The target is the cell division suppressor protein YneA: MNKTVKSFTYYAMFFMILAVFTYAVTSFAKGPDLESYATITISAGDTLWELAHEYKEQHKLSAAEFVEWVEAKNNIQYKPIVPGELIYVPILKKDFQEGSMFASNDVRQ

The starting design is a minibinder of 87 residues: DDEYDYVVTPSVNEDGNLVLTVTATRKSDGKVYTSDPLELDIKVKPGETVTVDPGKSHFYIDTNGNLELDLLYKVGDREYSVRIPLQ

Here is the predicted structure of the unmutated complex.
């Protein structure tokens, strides 16, 4: 009887601590917000595999990881990649060489 | 490093949507890989053809060790790509 109450208390404390730790880990270990990542416009003839190699010097992933990241973050897993579509890539805006130039309006002073 | 011979079989379902099926054969040992039929949200107009560009399509191993095909294809003059899992 007393052992059962002590055991319940220890299990309850353990699961509470686990819940707090899990929440803290997911909150602090999360990468940058999606809006921090650069975007590119898909051109005719582009594939995600080819884009992974084109931007190889700017991302820190393998080509397979690049493709999976893009599909997951843009919600396009096993869906057609359509020219003209704007997609997030696993390169921060601050590190992206091509994105800000193409996003700029030529009428700027 | 493995090389594959492959065939892409396009079809059109009752909704007018493109369906792709791939069969690939690994050249080194003749092992055969197939895809499930992949329905794409792409309408195929009457008289349009589906063509595959082998120069930009690539086989690779994904992060789980599964074979994938990064396929570039056309429907009429419209060009698309898609990743197709093989087993």
């Amino acid at each position: 009887m007393n052992k059962t109450v002590k055991s319940f208390t220890y299990y309850a404390m353990f699961f509470m601590i686990l819940a707090v730790f899990t929440y803290a880990v997911t909150s602090f270990a999360k990468g940058p917000d999606l809006e921090s990542y650069a975007t590119i416009t898909i051109s005719a003839g582009d594939t995600l595999w080819e884009l992974a190699h084109e931007y190889k010097e700017q991302h820190k992933l393998s080509a397979a990881e690049f493709v999976e990241w893009v599909e997951a973050k843009n919600n396009i897993q096993y869906k057609p990649i359509v020219p003209g579509e704007l997609i997030y890539v696993p390169i921060l805006k601050k590190d992206f060489q091509e994105g800000s130039m193409f996003a700029s309006n030529d009428v700027r002073q | 490093d493995d090389e594959y011979d492959y065939v892409v079989t396009p079809s059109v379902n009752e909704d007018g949507n493109l369906v792709l099926t791939v069969t690939a054969t690994r050249k080194s040992d003749g092992k055969v890989y197939t895809s499930d039929p992949l329905e794409l949200d792409i309408k195929v107009k009457p008289g349009e053809t589906v063509t595959v560009d082998p120069g930009k399509s690539h086989f690779y191993i994904d992060t789980n060790g599964n074979l994938e095909l990064d396929l570039l294809y056309k429907v009429g003059d419209r060009e698309y790509s898609v990743r197709i899992p093989l087993q």

The site on YneA combines helical residues, including Trp49, Ala64, Glu68 and Glu71, with two loop stretches, Ala44 to Thr47 and Ile76 to Pro83. The binder meets it mainly with strands 5, 6 and 7. Strand 5 lies against the target's Trp49 and Ala64, strand 6 crosses Gly45, Thr47 and Trp49, and strand 7 runs beside the loop around Ile81. Nothing here has been measured: every structure and every outcome is a computed prediction.

The first mutant has glutamine in place of the binder's Leu72, and it comes out far behind the starting design in the prediction. Leu72, on strand 6, rests against the target's Gly45 and Thr47. With glutamine, the binder cannot be placed reliably on the target, so there are no new contacts to inspect. A polar amide may be a poor cover for a patch that leucine shields from water.

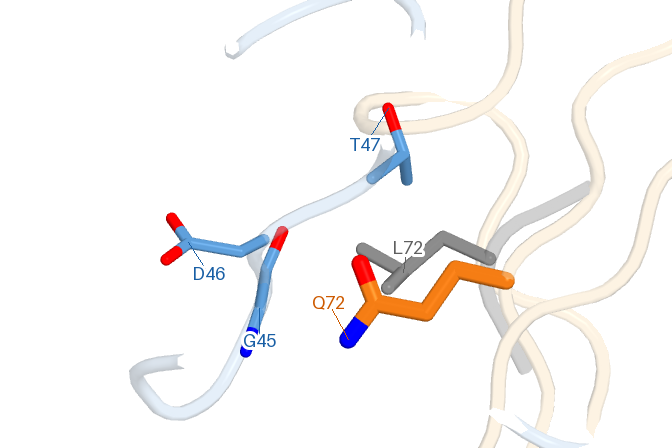
Glutamine (orange) in place of the binder's Leu72 (gray), with the target's Gly45, Asp46 and Thr47 in blue. Here and below, any dashes link polar atoms that lie close in one sampled model; the discussion ignores those that don't recur across predictions.

Lysine in place of the binder's Pro85 comes out ahead in the prediction. Both residues lie against the target's Tyr78, so the contacts do not explain the gain. One possibility is that strand 7 benefits from losing proline, which restricts the backbone and lacks an amide hydrogen. This mutant becomes the best design so far, and Lys85 is carried forward.

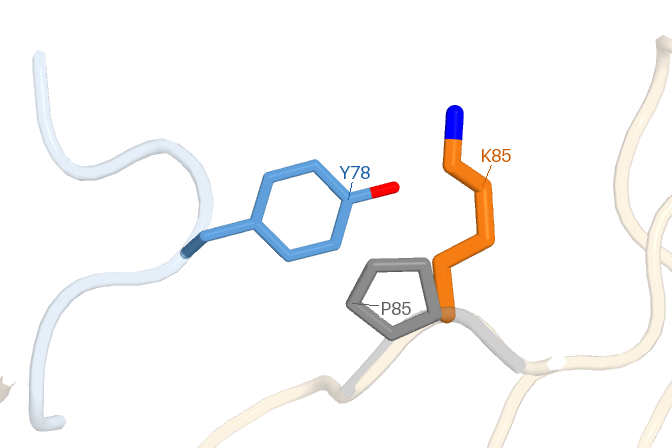
Lysine in place of the binder's Pro85, with the target's Tyr78.

With threonine in place of the binder's Glu79, the prediction is about level with the best design so far. The glutamate, on strand 7, hydrogen-bonds to the backbone of the target's Gly45, whereas threonine only grazes Gly45 and Pro83. That bond therefore seems to contribute little. The edit is not kept.

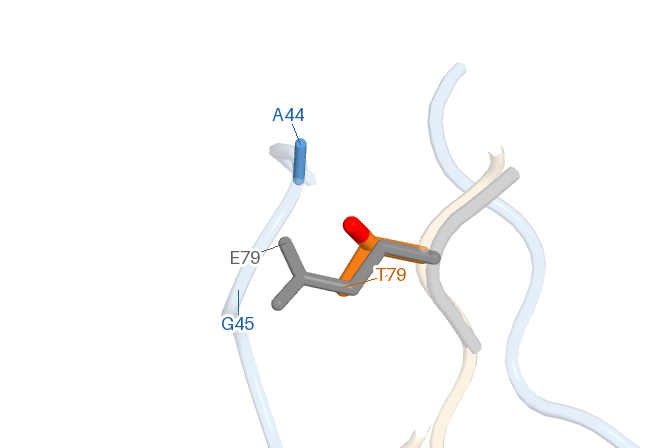
Threonine in place of the binder's Glu79, with the target's Ala44 and Gly45.

Lysine in place of the binder's Thr63 puts the design far behind. This loop threonine nestles against the target's Ala64, Glu65 and Glu68, and hydrogen-bonds to that Glu68 through both its backbone and its side chain. A positive charge looks attractive beside two glutamates, yet the mutant has no dependable bound arrangement. The long lysine probably cannot reproduce threonine's close fit.

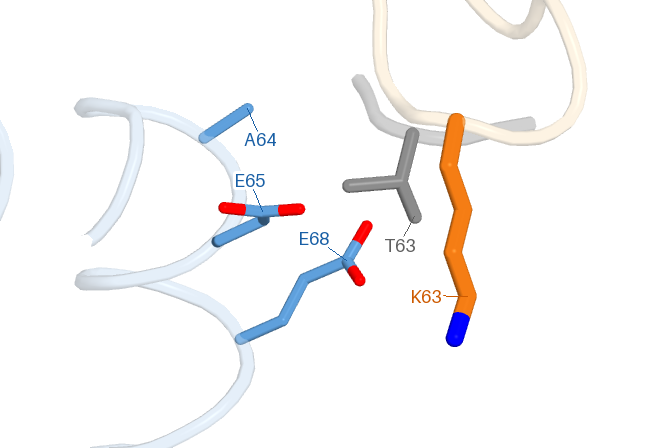
Lysine in place of the binder's Thr63, with the target's Ala64, Glu65 and Glu68.

The mutant with alanine in place of the binder's Thr63 also comes out far behind, again with its position on the target uncertain. Alanine is small, so crowding is an unlikely cause. It gives up the hydroxyl and a methyl group, which suggests that threonine's own hydrogen bonding and packing against the helix matter.

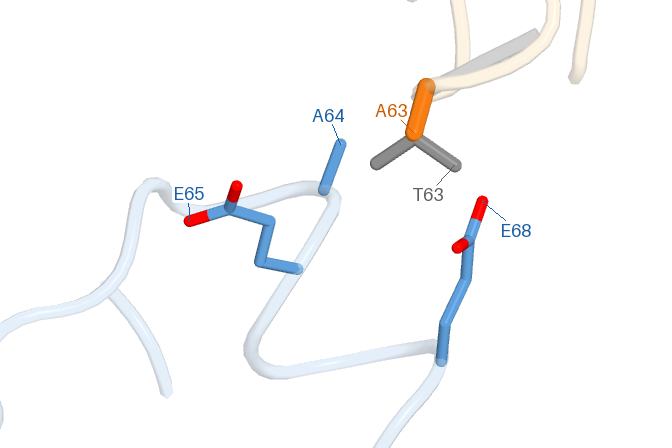
Alanine in place of the binder's Thr63, with the target's Ala64, Glu65 and Glu68.

Phenylalanine in place of the binder's His58 falls behind the best design so far. The histidine, on strand 5, lies against the target's Trp49. Phenylalanine keeps that contact and also reaches the target's Glu50. Touching more of the target need not help, and a nonpolar ring may be a poor neighbour for a carboxylate.

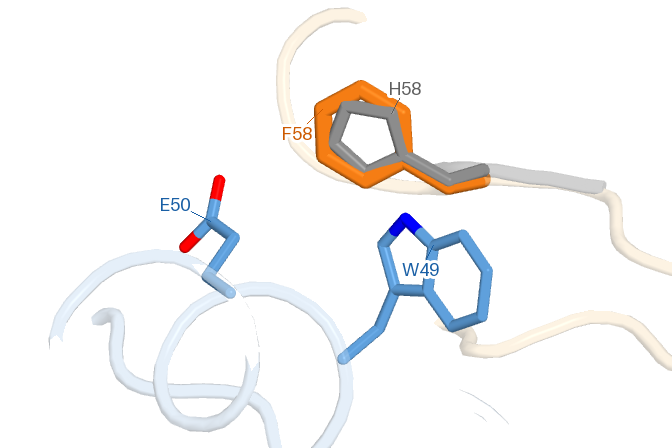
Phenylalanine in place of the binder's His58, with the target's Trp49 and Glu50.

Next is isoleucine in place of the binder's Leu38, which comes out behind in the prediction. This loop leucine only brushes the target's Tyr78, and isoleucine makes no consistent contact with the target. So small a difference hardly explains the result. Moving the branch closer to the backbone might disturb the binder's own packing.

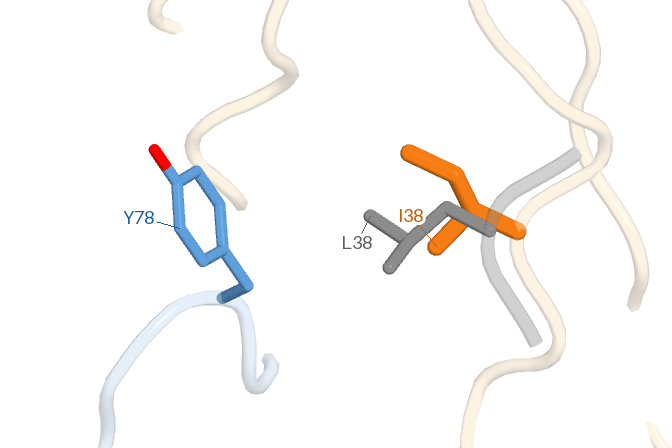
Isoleucine in place of the binder's Leu38, with the target's Tyr78.

Glutamate in place of the binder's Thr63 lands far behind. Where threonine sits snugly on the target's helix, glutamate leaves no trustworthy model of the complex. Repulsion from the target's Glu65 and Glu68 may contribute. However, positive, small and negative replacements all fare badly here, so the simplest shared explanation is the loss of threonine's shape and hydroxyl.

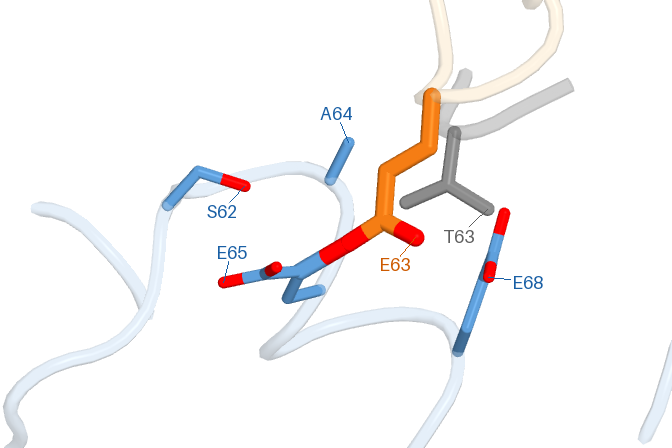
Glutamate in place of the binder's Thr63, with the target's Ser62, Ala64, Glu65 and Glu68.

With tryptophan in place of the binder's His58, the design comes out behind. Tryptophan preserves the contact with the target's Trp49 and adds a hydrogen bond to its Glu50, but that is not enough. Since phenylalanine also trails, the position may prefer a compact, polar ring to a larger aromatic one.

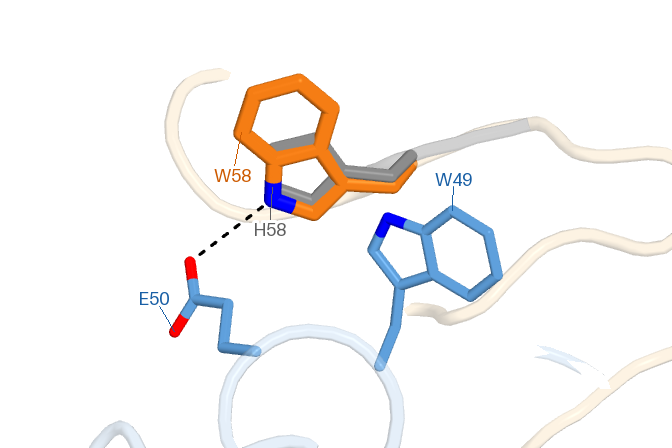
Tryptophan in place of the binder's His58, with the target's Trp49 and Glu50.

Methionine in place of the binder's Leu72 comes out far behind in the prediction. It meets the same target residues as leucine, Gly45 and Thr47, so the contacts alone give no reason. Methionine and glutamine are both flexible and longer than leucine, which hints that this spot needs a particular shape as well as a nonpolar surface.

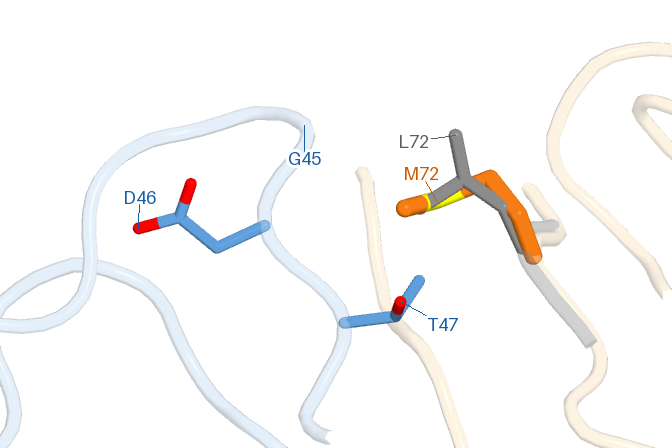
Methionine in place of the binder's Leu72, with the target's Gly45, Asp46 and Thr47.

Threonine in place of the binder's Ser81 leaves the mutant far behind. From strand 7, serine ties into both target loops: it hydrogen-bonds to the backbone of Asp46, touches Thr47, and pairs backbone to backbone with Ile81. Threonine retains the Thr47 and Ile81 contacts but loses the bond to Asp46, and the binder's Leu72 loses its packing against Thr47. The extra methyl group probably turns the hydroxyl away and crowds a tight junction.

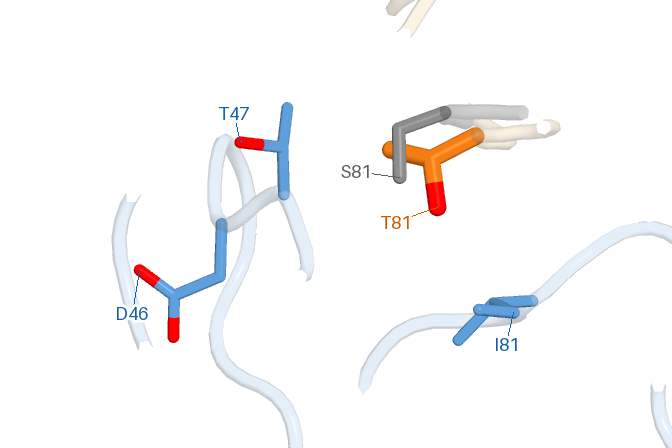
Threonine in place of the binder's Ser81, with the target's Asp46, Thr47 and Ile81.

The prediction puts phenylalanine in place of the binder's Leu72 behind the best design so far. The ring still covers the target's Gly45 and Thr47. The binder's Lys56 even gains packing against Gly45, a hydrogen bond to its backbone, and a salt bridge with the target's Glu50. These additions may soften the loss, which is smaller than with glutamine or methionine, but leucine still appears to fit best.

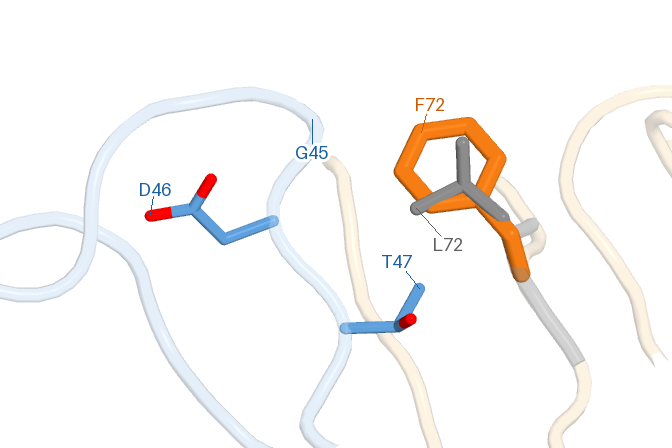
Phenylalanine in place of the binder's Leu72, with the target's Gly45, Asp46 and Thr47.

Histidine in place of the binder's Tyr80 leaves the prediction essentially unchanged. Either ring, projecting from strand 7, lies against the target's Val82. Elsewhere, the binder's own Val82 gains contact with the target's Pro80, while the binder's Asp70 loses a hydrogen bond to the target's Thr47. These shifts may cancel or may simply be minor, and tyrosine stays.

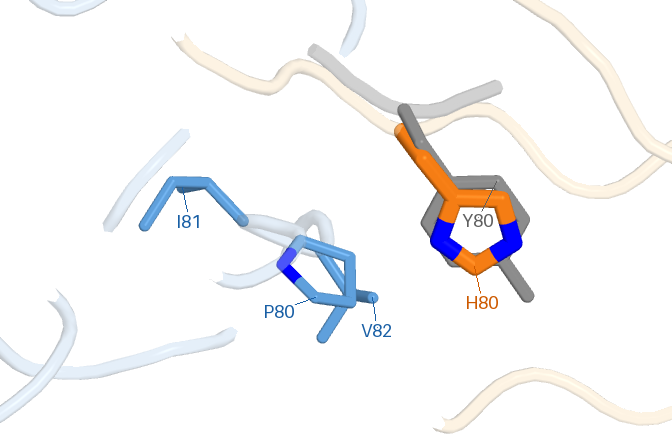
Histidine in place of the binder's Tyr80, with the target's Pro80, Ile81 and Val82.

The mutant with arginine in place of the binder's Glu68 comes out far ahead in the prediction. The glutamate, on strand 6, hydrogen-bonds to the target's Tyr78, whereas arginine forms a salt bridge with the target's Glu71. Reversing the charge plausibly suits this acidic helix, which also bears the target's Glu65 and its own Glu68.

The surroundings adjust too. The binder's Arg83 gives up its packing against the target's Tyr78, meets Leu48 and hydrogen-bonds to the backbone of Ile76. The binder's Val82 gains the target's Pro80, and its Asp70 loses the bond to Thr47, but both shifts also occur with histidine at position 80, so they are unlikely to explain the gain. The best design so far now carries Arg68 and Lys85.

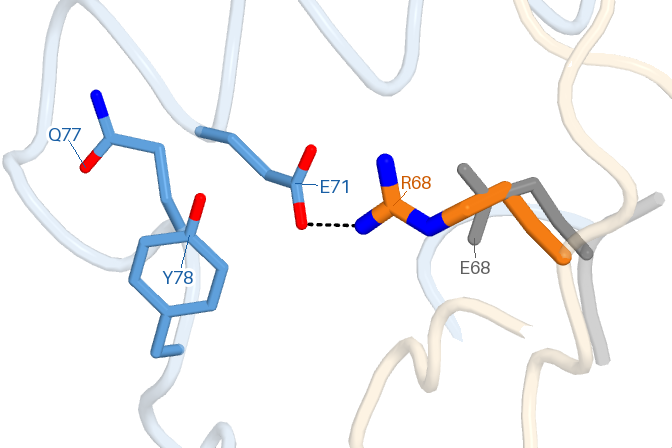
Arginine in place of the binder's Glu68, with the target's Glu71, Gln77 and Tyr78.

Glycine in place of the binder's Tyr60 falls far behind this new best design. The tyrosine, on strand 5, spans the target's Trp49 and Ala64, while glycine has no lasting contact with the target. Removing the ring presumably leaves a gap in the interface, and glycine's flexibility may also loosen the strand.

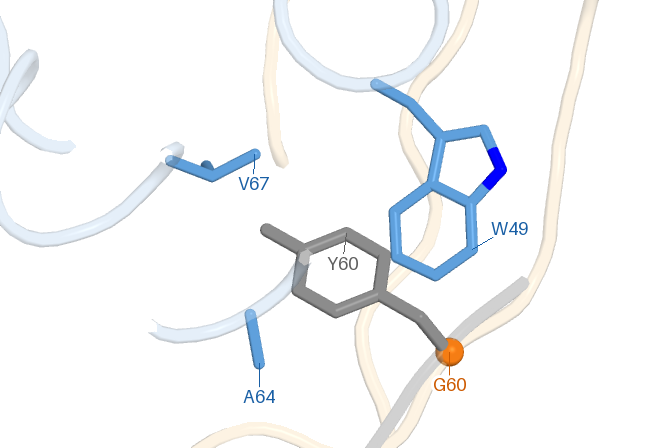
Glycine in place of the binder's Tyr60, with the target's Trp49, Ala64 and Val67.

With isoleucine in place of the binder's Tyr80, the design comes out about even. The side chain's contact moves from the target's Val82 to its Pro80. The binder's Thr63 also loses its packing against the target's Ala64, and the binder's Glu79 loses its bond to the backbone of Gly45. Position 80 appears to accept quite different side chains, and the edit is not carried forward.

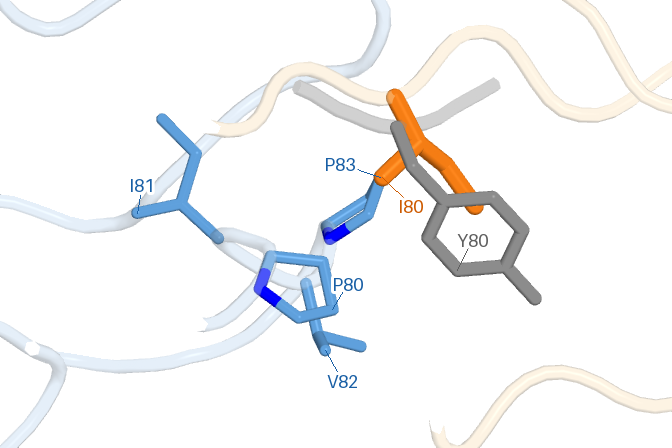
Isoleucine in place of the binder's Tyr80, with the target's Pro80, Ile81, Val82 and Pro83.

Lysine in place of the binder's Arg83 comes out far behind. This strand 7 arginine lies against the target's Leu48, Val67 and Glu71, forms a salt bridge with Glu71, and hydrogen-bonds to the backbones of Ile76 and Lys79. Lysine keeps the charge, yet no convincing complex emerges. The likely reason is that arginine's flat guanidinium group reaches several partners at once in a way that a shorter side chain with one amino group cannot.

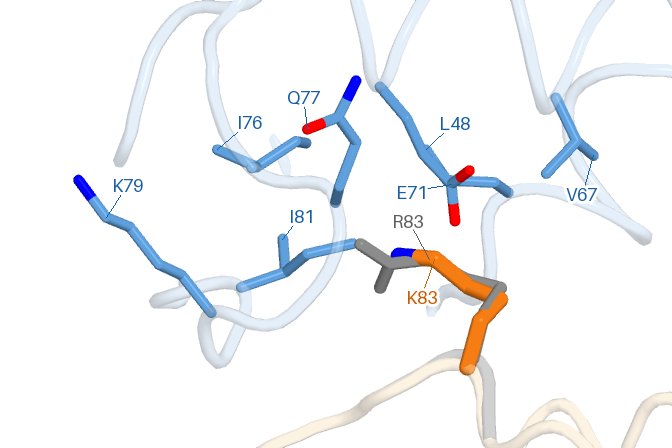
Lysine in place of the binder's Arg83, with the target's Leu48, Val67, Glu71, Ile76 and Lys79 among the residues drawn.

Proline in place of the binder's Lys56 sets the design behind in the prediction. Both residues make only glancing contact with the target's Gly45, Thr47 and Glu50, so the contacts leave the result unexplained. Proline may strain this loop, or the design may miss a positive charge near Glu50.

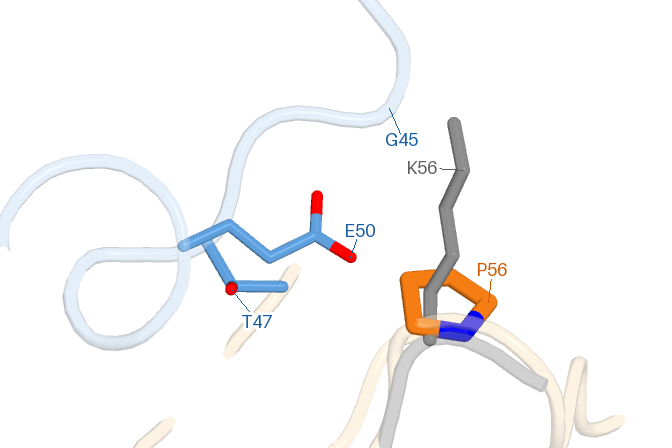
Proline in place of the binder's Lys56, with the target's Gly45, Thr47 and Glu50.

The mutant with methionine in place of the binder's Asp70 comes out far behind. The aspartate, on strand 6, sits against the target's Thr47 and Trp49 and hydrogen-bonds to the backbones of Leu48 and Trp49. A short carboxylate is well suited to the exposed amide groups at the start of a helix. Methionine cannot take over that role, which may be why the binder's placement becomes uncertain.

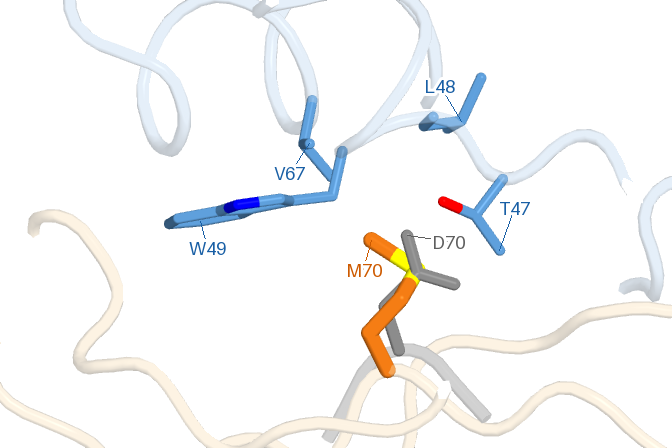
Methionine in place of the binder's Asp70, with the target's Thr47, Leu48, Trp49 and Val67.

The best design overall has arginine in place of the binder's Glu68 and lysine in place of its Pro85. It comes out far ahead of the starting design, and its interface is predicted with confidence.

Its sequence is: DDEYDYVVTPSVNEDGNLVLTVTATRKSDGKVYTSDPLELDIKVKPGETVTVDPGKSHFYIDTNGNLRLDLLYKVGDREYSVRIKLQ

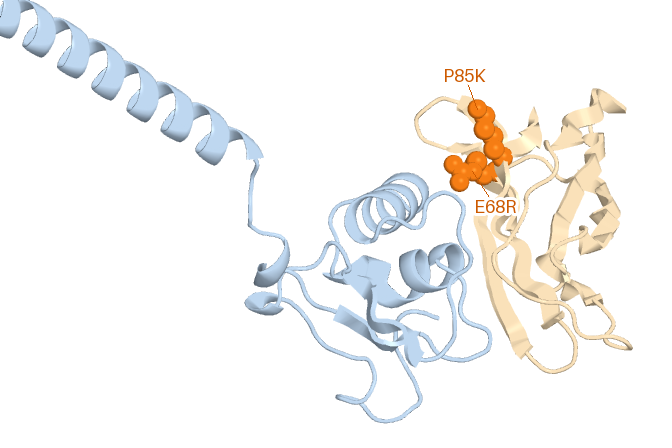
The whole final complex, with the target pale blue, the binder pale orange, and the binder's Arg68 and Lys85 side chains as orange spheres.

Against YneA, the predictions favor a binder that combines closely fitted polar contacts with well-placed positive charge. On the binder, that means arginine at both 68 and 83, facing the target's Glu71, with Arg83 also reaching the loop backbone. It also means three short polar side chains: Thr63 for the target's Glu68, Asp70 for the backbone of its Leu48 and Trp49, and Ser81 for the backbone of its Asp46. For packing, the predictions favor the binder's Tyr60 and compact His58 against the target's Trp49, and its Leu72 over Gly45 and Thr47. Lysine is preferred to proline at binder position 85, while positions 79 and 80 tolerate the replacements tried.

The edits to avoid, on these predictions, are larger rings at binder position 58, removal of the ring at 60, isoleucine at 38, proline at 56, and trading Thr63 or Asp70 for the side chains tried there. Even conservative edits, such as threonine at 81, lysine at 83 or methionine at 72, come out far behind, so this site appears to need the exact shape and hydrogen-bonding geometry of a side chain as much as its general chemical class.